User: My target is a nuclease from an Erysipelotrichaceae bacterium, possibly just one domain of it, and my starting point is a 73-residue minibinder.
Target sequence: MNFVTYFTYKAVLNKIVDADTLDATLDLGFSVFKKVRCRLAGINAPELSTPEGKIAKQFLIETLPLNSEITVESKGYDKYGRSIAVIYFNGESINKKLLDTGHAVPYI
Starting minibinder: LRRLIRRLERLRMSAIRALRYYWERYARYQRQQQQGGSQQVRQQMQRDSRIKEALRQMIVALTRMIEALEAML

Modelled complex:
């Protein structure tokens, strides 16, 4: 049985940790807010210690202004409590943009 | 036209797998350099960096080609 889940939230971007990890404050409604660490779903970026990882992080910083409004579509949580998520900014998937620019690859 | 798209998608996947391999190899060489590396390892890392950039650019180009062809459907 396939379920469609609608765990999509308006959020404010707090911090970019690396090219596939960021922190955001989710608006849960009723003036309830939750800070979550998001792992970008479906992609894998180079390690931050590498030149490619630093370049990918910088690309994300230039694409997503801190404190901007983003949309977080949560697909679930990993064993570390991170939200596995698709991130939208201005209606565009950031996960897809990282793939399309070669800064990330599909997670196998 | 769909056959061409599928062929381009396969090529892009091959480039993605290659890029992942060179990302992982570069990380291994970085650890070696921190533990007492060599000029040969540094030279290989420089060659690998050029290969990684070429693969990234190839992935971008293939993605744009696939999108353009899909828009014709």
């Amino acid at each position: 049985m396939n379920f469609v889940t609608y765990f999509t939230y308006k959020a404010v971007l707090n911090k970019i940790v690396d090219a596939d990890t960021l922190d955001a404050t989710l608006d849960l409604g009723f003036s309830v807010f939750k800070k979550v660490r998001c792992r970008l779903a479906g992609i894998n970026a180079p390690e931050l210690s590498t030149p490619e990882g630093k370049i990918a992080k910088q690309f994300l910083i230039e694409t997503l202004p801190l404190n901007s409004e983003i949309t977080v579509e949560s697909k679930g949580y990993d064993k570390y409590g991170r939200s596995i998520a698709v991130i939208y900014f201005n209606g565009e998937s950031i996960n897809k943009k990282l793939l399309d620019t070669g800064h990330a690859v599909p997670y196998i | 036209l769909r056959r061409l798209i599928r062929r381009l998608e396969r090529l892009r996947m091959s480039a993605i797998r290659a890029l992942r391999y060179y990302w992982e190899r570069y990380a291994r060489y970085q650890r070696q350099q921190q533990q007492g590396g060599s000029q040969q390892v540094r030279q290989q890392m420089q060659r690998d960096s050029r290969i990684k950039e070429a693969l990234r650019q190839m992935i971008v180009a293939l993605t744009r080609m696939i999108e353009a062809l899909e828009a014709m459907l």
Where does the binder sit, and what holds it there?

Advisor: It sits on two neighbouring stretches of the target. One runs from N44 to E52, mostly loop with P51 and E52 in a helix. The other runs from K96 to P106, where a helix ends around T101 and a loop carries on through G102, H103, A104, V105 and P106. The binder covers them with two helices. On helix 1, I16 packs against V105 and P106, R20 hydrogen-bonds to the backbone of P106, W23 lies over A45, P46, A104 and V105, Y26 meets T50 and P51, and Q30 hydrogen-bonds to the backbone of the target's S49. On helix 2, K52 pairs with the target's E52, R56 reaches the T101 backbone, G102 and H103, V60 touches T101, T63 touches D100, and E67 pairs with K96 while sitting near D100. All of this, and every effect on binding I describe, comes from a structure prediction model and not from a laboratory test.

User: Start with Q30, toward the end of helix 1. What does Q30Y do?

Advisor: Q30Y is predicted to impair binding, so the starting design remains the current lead. In the lead, Q30 is a polar side chain with a hydrogen bond to the backbone of the target's S49. With tyrosine there, the model no longer settles on a dependable placement, so no new contact can be read. A likely reason is that the bulkier aromatic ring is a poor replacement for glutamine at this polar spot.

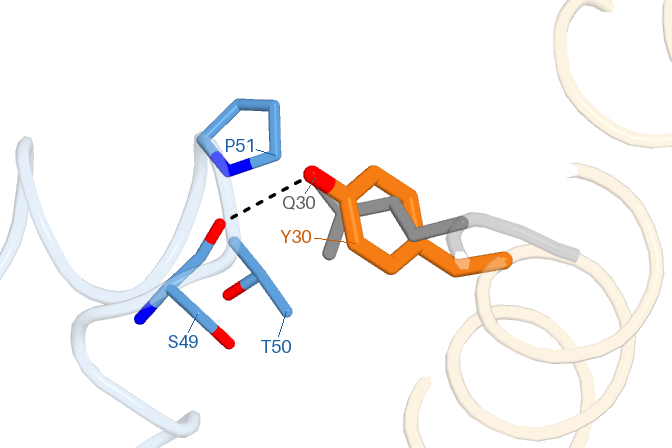
Close-up of Q30Y beside the target's S49, T50 and P51, with the old side chain in gray, the new one in orange and the target in blue. Each close-up shows one of several predicted models, with close polar atoms joined by dashes; the text follows the consensus of the predictions, so the two can differ.

User: I16 is on the same helix, nearer its start. What happens with I16V?

Advisor: Computed binding stays about level, and the current lead is kept. I16 packs on V105 and P106; V16 still packs on V105 but touches I108 in place of P106. Around it, R12 now meets P106, M13 meets I108 and I59 meets V105, while R20 loses its hydrogen bond to P106, W23 lets go of A104 and K52 no longer packs on E52. The substitution is small and keeps the side chain nonpolar, which probably explains why gains and losses come out roughly even.

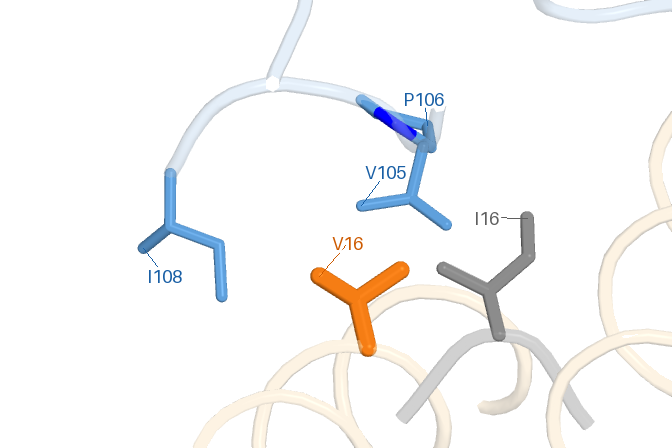
Close-up of I16V beside the target's V105, P106 and I108.

User: Over to helix 2. V60 faces T101. What about V60A?

Advisor: V60A is predicted to improve binding, and this variant becomes the current lead. V60 packs on T101, and so does A60, so the contact survives the loss of side-chain size. Nearby, the binder's I59 now packs on G102 as well. The inference is that a small side chain suits this position, perhaps by letting the helix and its neighbours sit more comfortably against the target.

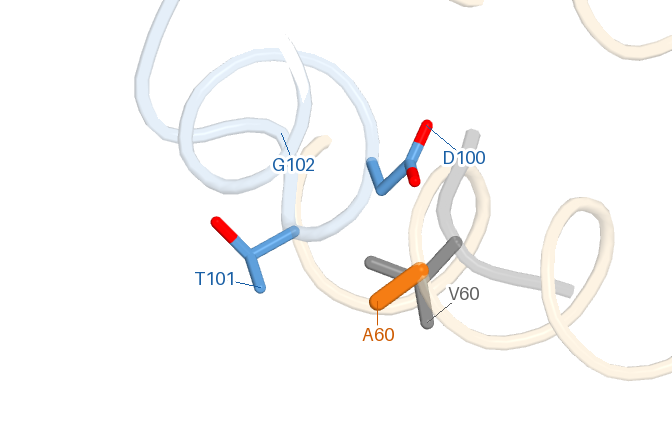
Close-up of V60A beside the target's D100, T101 and G102.

User: D48 is near the beginning of helix 2. How does D48A fare on the new lead?

Advisor: Badly: the substitution is predicted to weaken binding by a large margin, and the lead stays as it was. The puzzle is that D48 makes no steady contact with the target to begin with. Once it is alanine, the model loses its grip on how the binder docks. The contacts don't explain this result. The aspartate may matter to the binder itself, but nothing here shows how.

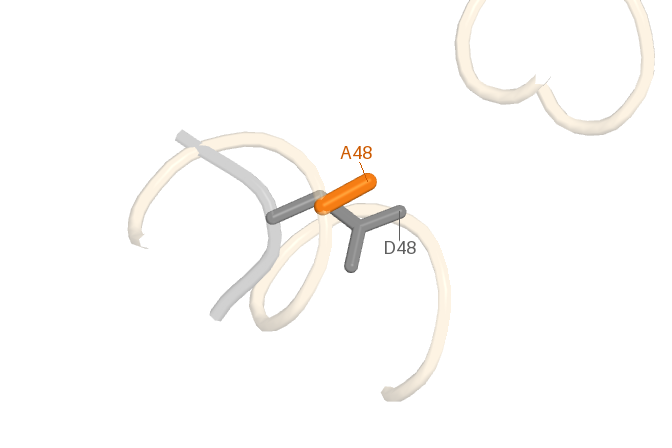
Close-up of D48A, where no target residue is close enough to be drawn.

User: Go back to position 60, now alanine. What if it becomes larger again, with A60I?

Advisor: Computed binding goes down sharply, so A60 stays. Alanine rests against T101; isoleucine gives no reliable docked arrangement, and its contacts can't be compared. Size is the plausible culprit, since isoleucine is nonpolar like alanine and valine but bulkier than both. That fits the earlier step, where trimming valine to alanine came out ahead.

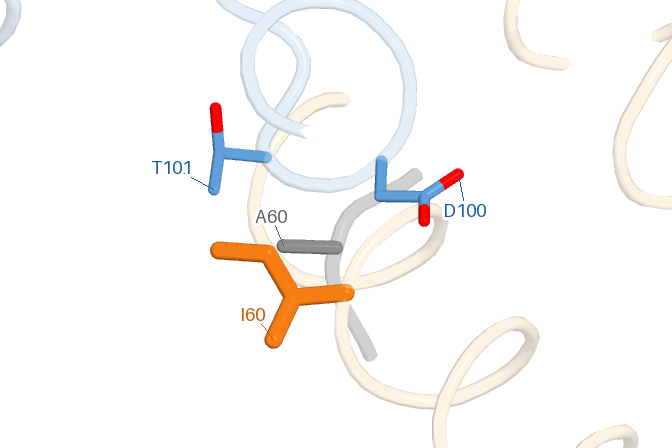
Close-up of A60I beside the target's D100 and T101.

User: And a charge at the same place, A60D?

Advisor: A60D is predicted to diminish binding severely, and the current lead is unchanged. The packing of A60 on T101 gives way to an aspartate whose position the model can't pin down. Aspartate is larger than alanine and also negatively charged, with the target's acidic D100 next door to T101. Either feature could hurt, and this variant alone doesn't separate them.

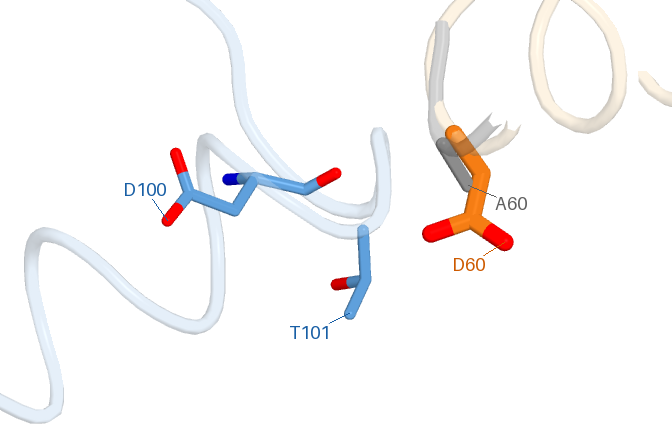
Close-up of A60D, laid onto the earlier design's pose, beside the target's D100 and T101.

User: E67, farther along helix 2, has K96 on one side and D100 on the other. What does E67Q do?

Advisor: The substitution is predicted to boost binding, and E67Q joins V60A in the current lead. E67 has a salt bridge with K96 but also places a negative charge close to the negative charge of D100. Q67 gives up the salt bridge and forms a hydrogen bond to D100 instead. The likely reading is that removing the clash of like charges is worth more here than the attraction to K96.

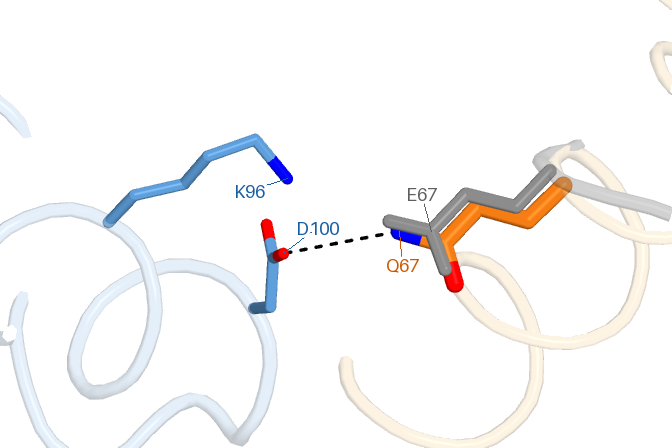
Close-up of E67Q beside the target's K96 and D100.

User: R56 sits in the middle of the helix 2 contacts. What about R56P?

Advisor: R56P is predicted to weaken binding drastically, so the lead keeps its arginine. R56 hydrogen-bonds to the backbone of T101 and packs on G102 and H103. In the proline variant the model finds no trustworthy way to dock the binder. Proline can't supply arginine's long, charged side chain, and it is also known for disrupting helices, so the damage may reach beyond this one contact.

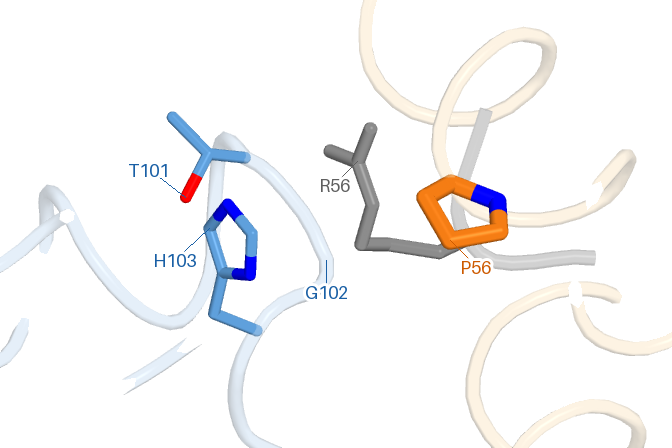
Close-up of R56P beside the target's T101, G102 and H103.

User: T63 touches D100 from helix 2. What does the small step T63S do?

Advisor: Computed binding goes up, and T63S is carried forward, giving a lead with V60A + E67Q + T63S. T63 only packs on D100. S63 keeps that packing and adds a hydrogen bond to the D100 backbone, and the binder's R12, on helix 1, now forms a salt bridge with D100. The new polar contacts probably account for the gain, though the model doesn't say how much each one contributes.

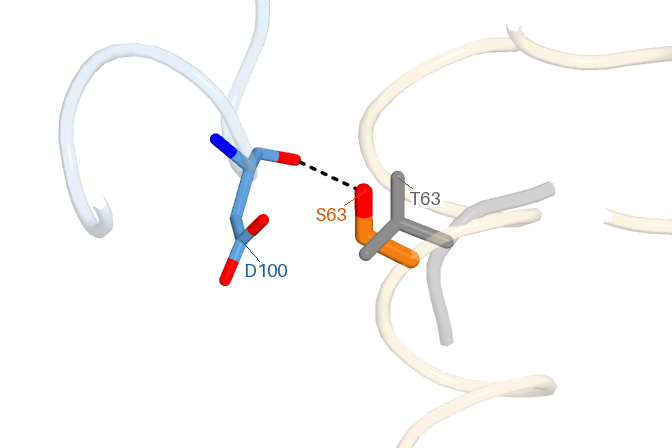
Close-up of T63S beside the target's D100.

User: Return to R56, but keep the positive charge this time. How does R56K do?

Advisor: Even this milder substitution is predicted to impair binding by a wide margin, and the lead is retained. Arginine's hydrogen bond to the T101 backbone and its packing on G102 and H103 can't be matched to anything in the lysine variant, because its docking is left unresolved. Lysine has the same charge, so charge alone is apparently not enough; the larger polar head of arginine seems to matter.

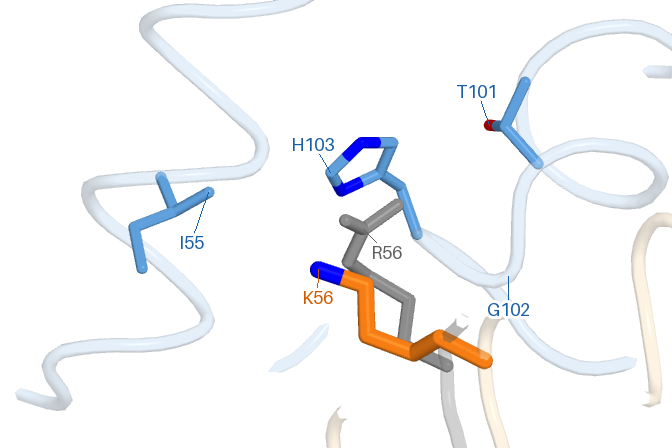
Close-up of R56K beside the target's I55, T101, G102 and H103.

User: The other arginine in the interface is R20, on helix 1. What about R20Y?

Advisor: R20Y is predicted to diminish binding heavily, so R20 remains. In the current lead it packs on V105 and hydrogen-bonds to the backbone of P106. Tyrosine could in principle pack and hydrogen-bond too, yet the model can't place the variant with any assurance. What tyrosine certainly lacks is the positive charge, and that may be part of the problem.

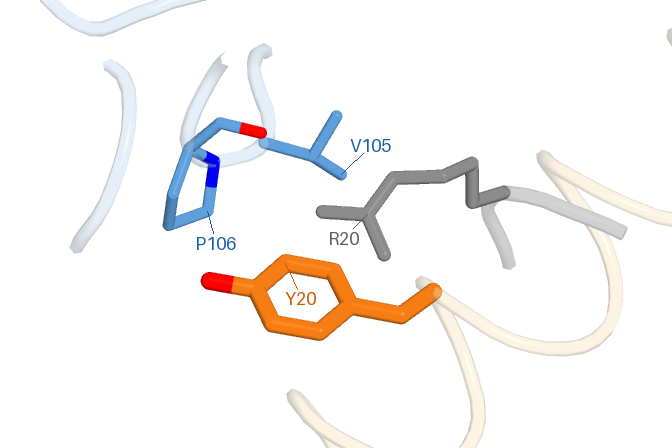
Close-up of R20Y beside the target's V105 and P106.

User: Next to it is L19, which seems to be at the edge of things. What does L19R do?

Advisor: Computed binding drops a long way, and the current lead stands. L19 has only glancing contact with G102 and V105, so little seems to be at stake, but the arginine variant has no docking the model can vouch for. The inference is that a long, charged side chain fits poorly where a compact, nonpolar one sits.

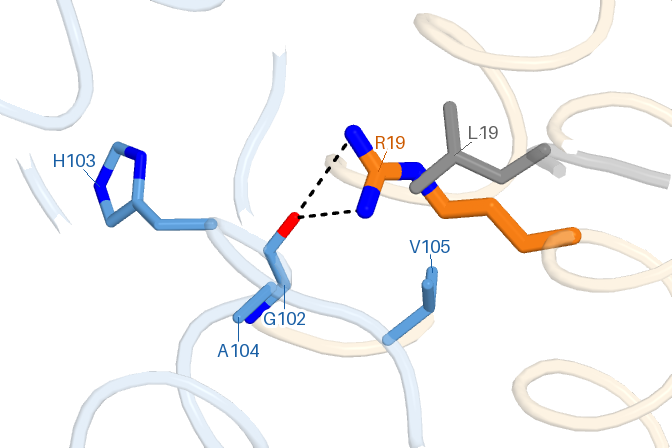
Close-up of L19R beside the target's G102, H103, A104 and V105.

User: Then stay nonpolar and try L19F. Does that change the picture?

Advisor: No, L19F is also predicted to weaken binding greatly, and leucine is kept. The light touch on G102 and V105 is again replaced by an uncertain placement. Phenylalanine carries no charge, so charge can't be the whole story. Both failed replacements are larger than leucine, which points to limited room at this position.

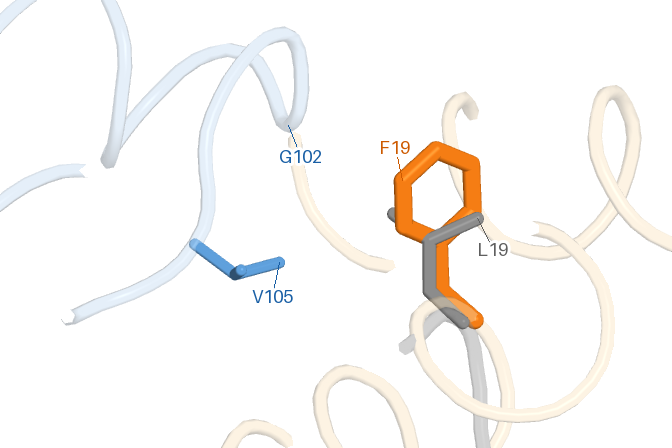
Close-up of L19F, laid onto the earlier design's pose, beside the target's G102 and V105.

User: The lead has changed since I16V was tried. What does I16V do on the current one?

Advisor: It is predicted to leave binding about where it was, so the lead keeps I16. Here the contacts agree closely with the outcome: I16 packs on V105 and P106, and V16 packs on the same two residues. Both side chains are nonpolar and close in size, which is probably why the model sees little to choose between them.

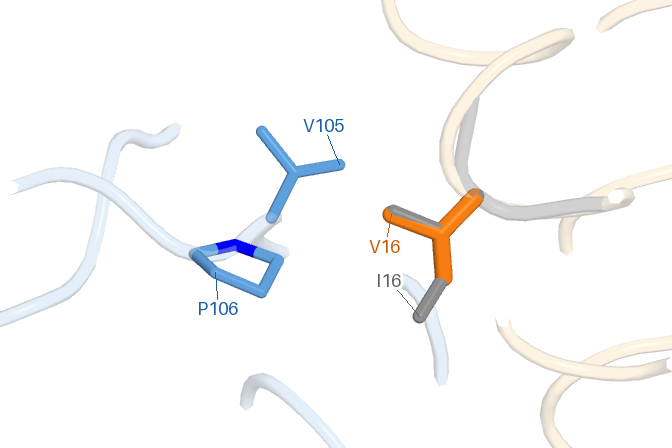
Close-up of I16V, on the later lead, beside the target's V105 and P106.

User: What about a nonpolar side chain at position 20, with R20L?

Advisor: R20L is predicted to impair binding by a large amount, and the lead holds on to R20. The arginine's packing on V105 and its hydrogen bond to the P106 backbone are not replaced by anything the model can place firmly. Leucine could still offer nonpolar packing, but it has neither charge nor hydrogen-bonding ability. Like tyrosine, it removes the positive charge, so that remains a plausible common cause.

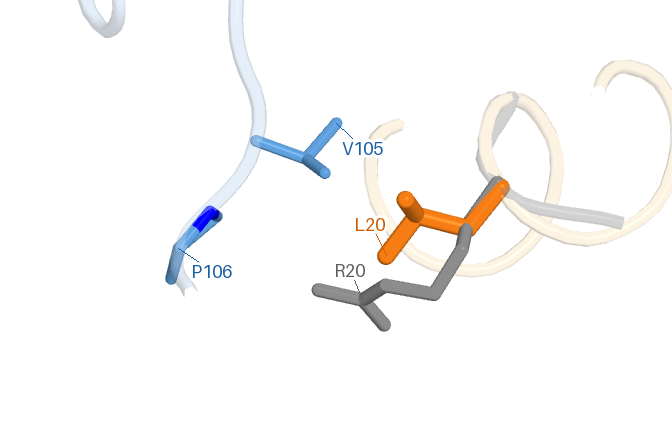
Close-up of R20L, laid onto the earlier design's pose, beside the target's V105 and P106.

User: Position 16 accepted valine without much effect. What if it becomes aromatic, with I16Y?

Advisor: I16Y is predicted to strengthen binding, and the lead now carries V60A + E67Q + T63S + I16Y. I16 packs on V105 and P106. Y16 keeps both, also packs on L99, and hydrogen-bonds to the L99 backbone. M13 gains packing on P106 and L19 on V105, while R20 loses its hydrogen bond to P106. The larger aromatic side chain, with its polar hydroxyl, probably helps by reaching L99, which neither isoleucine nor valine touches.

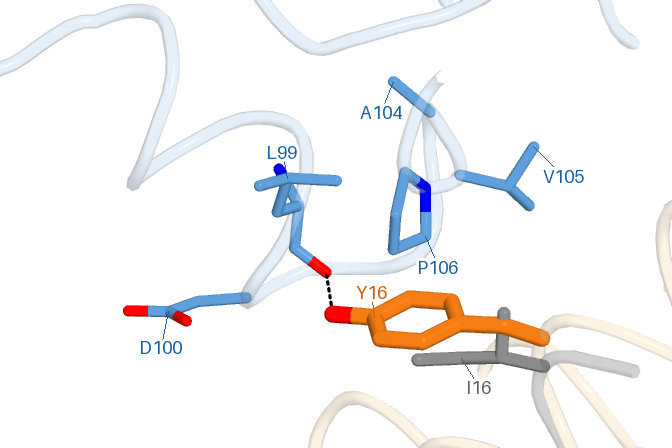
Close-up of I16Y beside the target's L99, D100, A104, V105 and P106.

User: E53 is on helix 2, beside K52. What does the charge reversal E53R do?

Advisor: Computed binding barely moves, and the current lead is retained. Neither E53 nor R53 makes a steady contact with the target. Elsewhere, R56 loses its hydrogen bond to the T101 backbone and A60 its packing on T101, losses that might have been expected to cost something. The contacts don't explain why the result stays level.

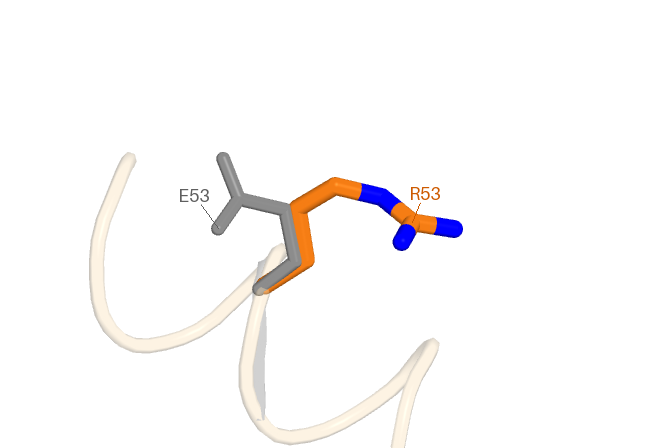
Close-up of E53R, where no target residue is close enough to be drawn.

User: K52 forms a salt bridge with the target's E52. What happens if that goes, with K52S?

Advisor: K52S is predicted to improve binding, and the variant becomes the current lead. K52 both packs on the target's E52 and pairs with its charge; S52 keeps only the packing. In return, W23 now packs on E52 too, and Q30 packs on the target's S49 and hydrogen-bonds to its side chain. The inference is that a smaller side chain leaves room for these neighbours, which more than makes up for the lost salt bridge.

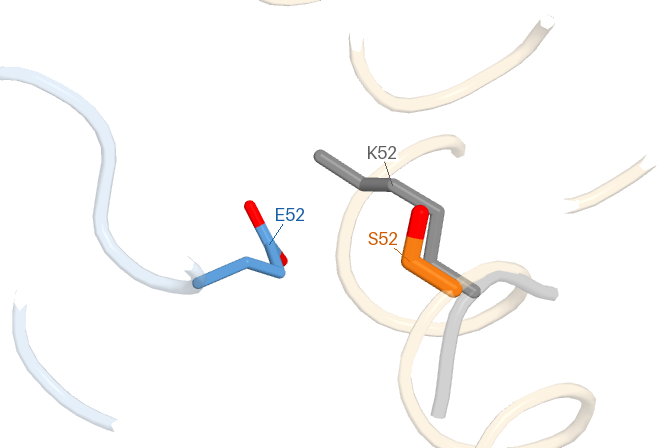
Close-up of K52S beside the target's E52.

User: Y26 packs on T50 and P51 from helix 1. Does it need its hydroxyl? Try Y26F.

Advisor: Apparently not: the substitution is predicted to make little difference to binding, and the lead keeps Y26. Tyrosine packs on T50 and P51, and phenylalanine packs on the same pair. The two differ only by the hydroxyl, so the shared aromatic ring is probably what counts here.

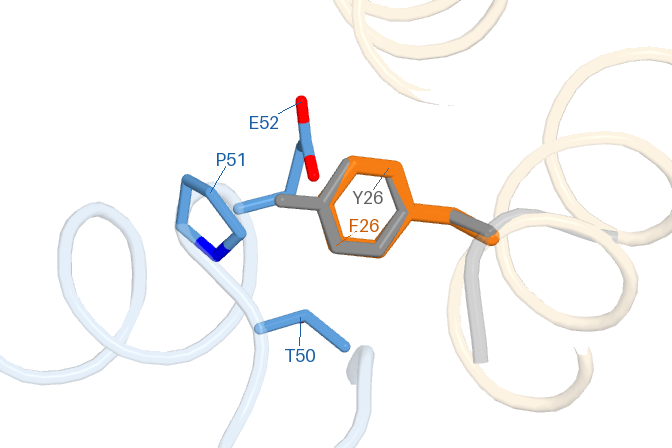
Close-up of Y26F beside the target's T50, P51 and E52.

User: So which design comes out on top, and how does it compare with the starting one?

Advisor: The best is the current lead, carrying V60A + E67Q + T63S + I16Y + K52S. Its computed binding is far better than that of the starting design, though whether it binds in reality is unknown.
Best design: LRRLIRRLERLRMSAYRALRYYWERYARYQRQQQQGGSQQVRQQMQRDSRISEALRQMIAALSRMIQALEAML

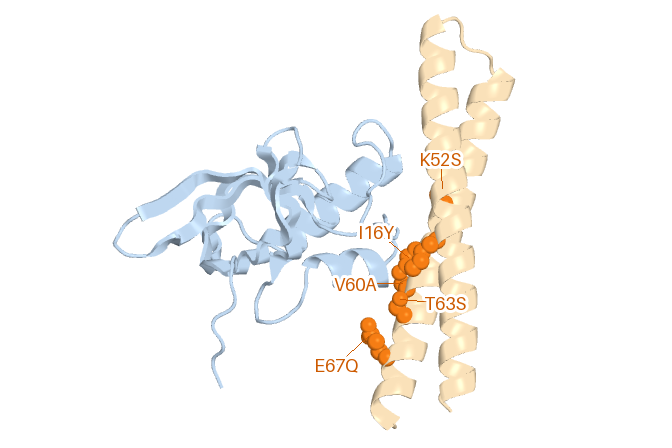
The whole final complex, with the target in pale blue, the binder in pale orange and the side chains that differ from the start as orange spheres.

User: What does this target want from a binder, then?

Advisor: The predictions favor two helices that divide the work. Helix 1 covers the loop from A104 to P106 and the stretch around S49 to E52. At position 16 they favor tyrosine, which reaches L99 as well as V105 and P106; isoleucine and valine are interchangeable but weaker choices. Position 19 favors leucine over anything larger. W23 spans both stretches of the target, though no replacement was tried. Position 26 wants an aromatic ring, with or without a hydroxyl, against T50 and P51. Position 30 favors glutamine, which can hydrogen-bond to the target's S49, over tyrosine.

R20 is subtler. Tyrosine and leucine are both predicted to be far worse, yet the hydrogen bond to P106 disappears in the best design without apparent harm. Keeping the arginine is favored, but that bond can't be the whole reason.

Helix 2 handles the end of the target's helix, from K96 to T101, and the loop just after it. R56 is favored over both lysine and proline, although its bond to T101 can also vanish, as with E53R, without a computed penalty. Position 60 favors a small side chain: alanine beats valine, and isoleucine and aspartate are much worse. Position 63 favors serine over threonine, with polar contacts to D100.

Charge needs care. Near D100, a neutral glutamine at position 67 is favored over glutamate, despite the salt bridge that glutamate makes with K96. At position 52, a small serine is favored over a lysine that pairs with the target's E52. So a salt bridge is not automatically worth keeping; what it costs its surroundings matters too.

What to avoid, on these predictions, is bulk at positions 19 and 60, negative charge beside D100, and any replacement of R20 or R56 of the kinds tried. D48 should also be left alone: it touches nothing on the target, but changing it to alanine is predicted to be very costly, for reasons the contacts don't reveal.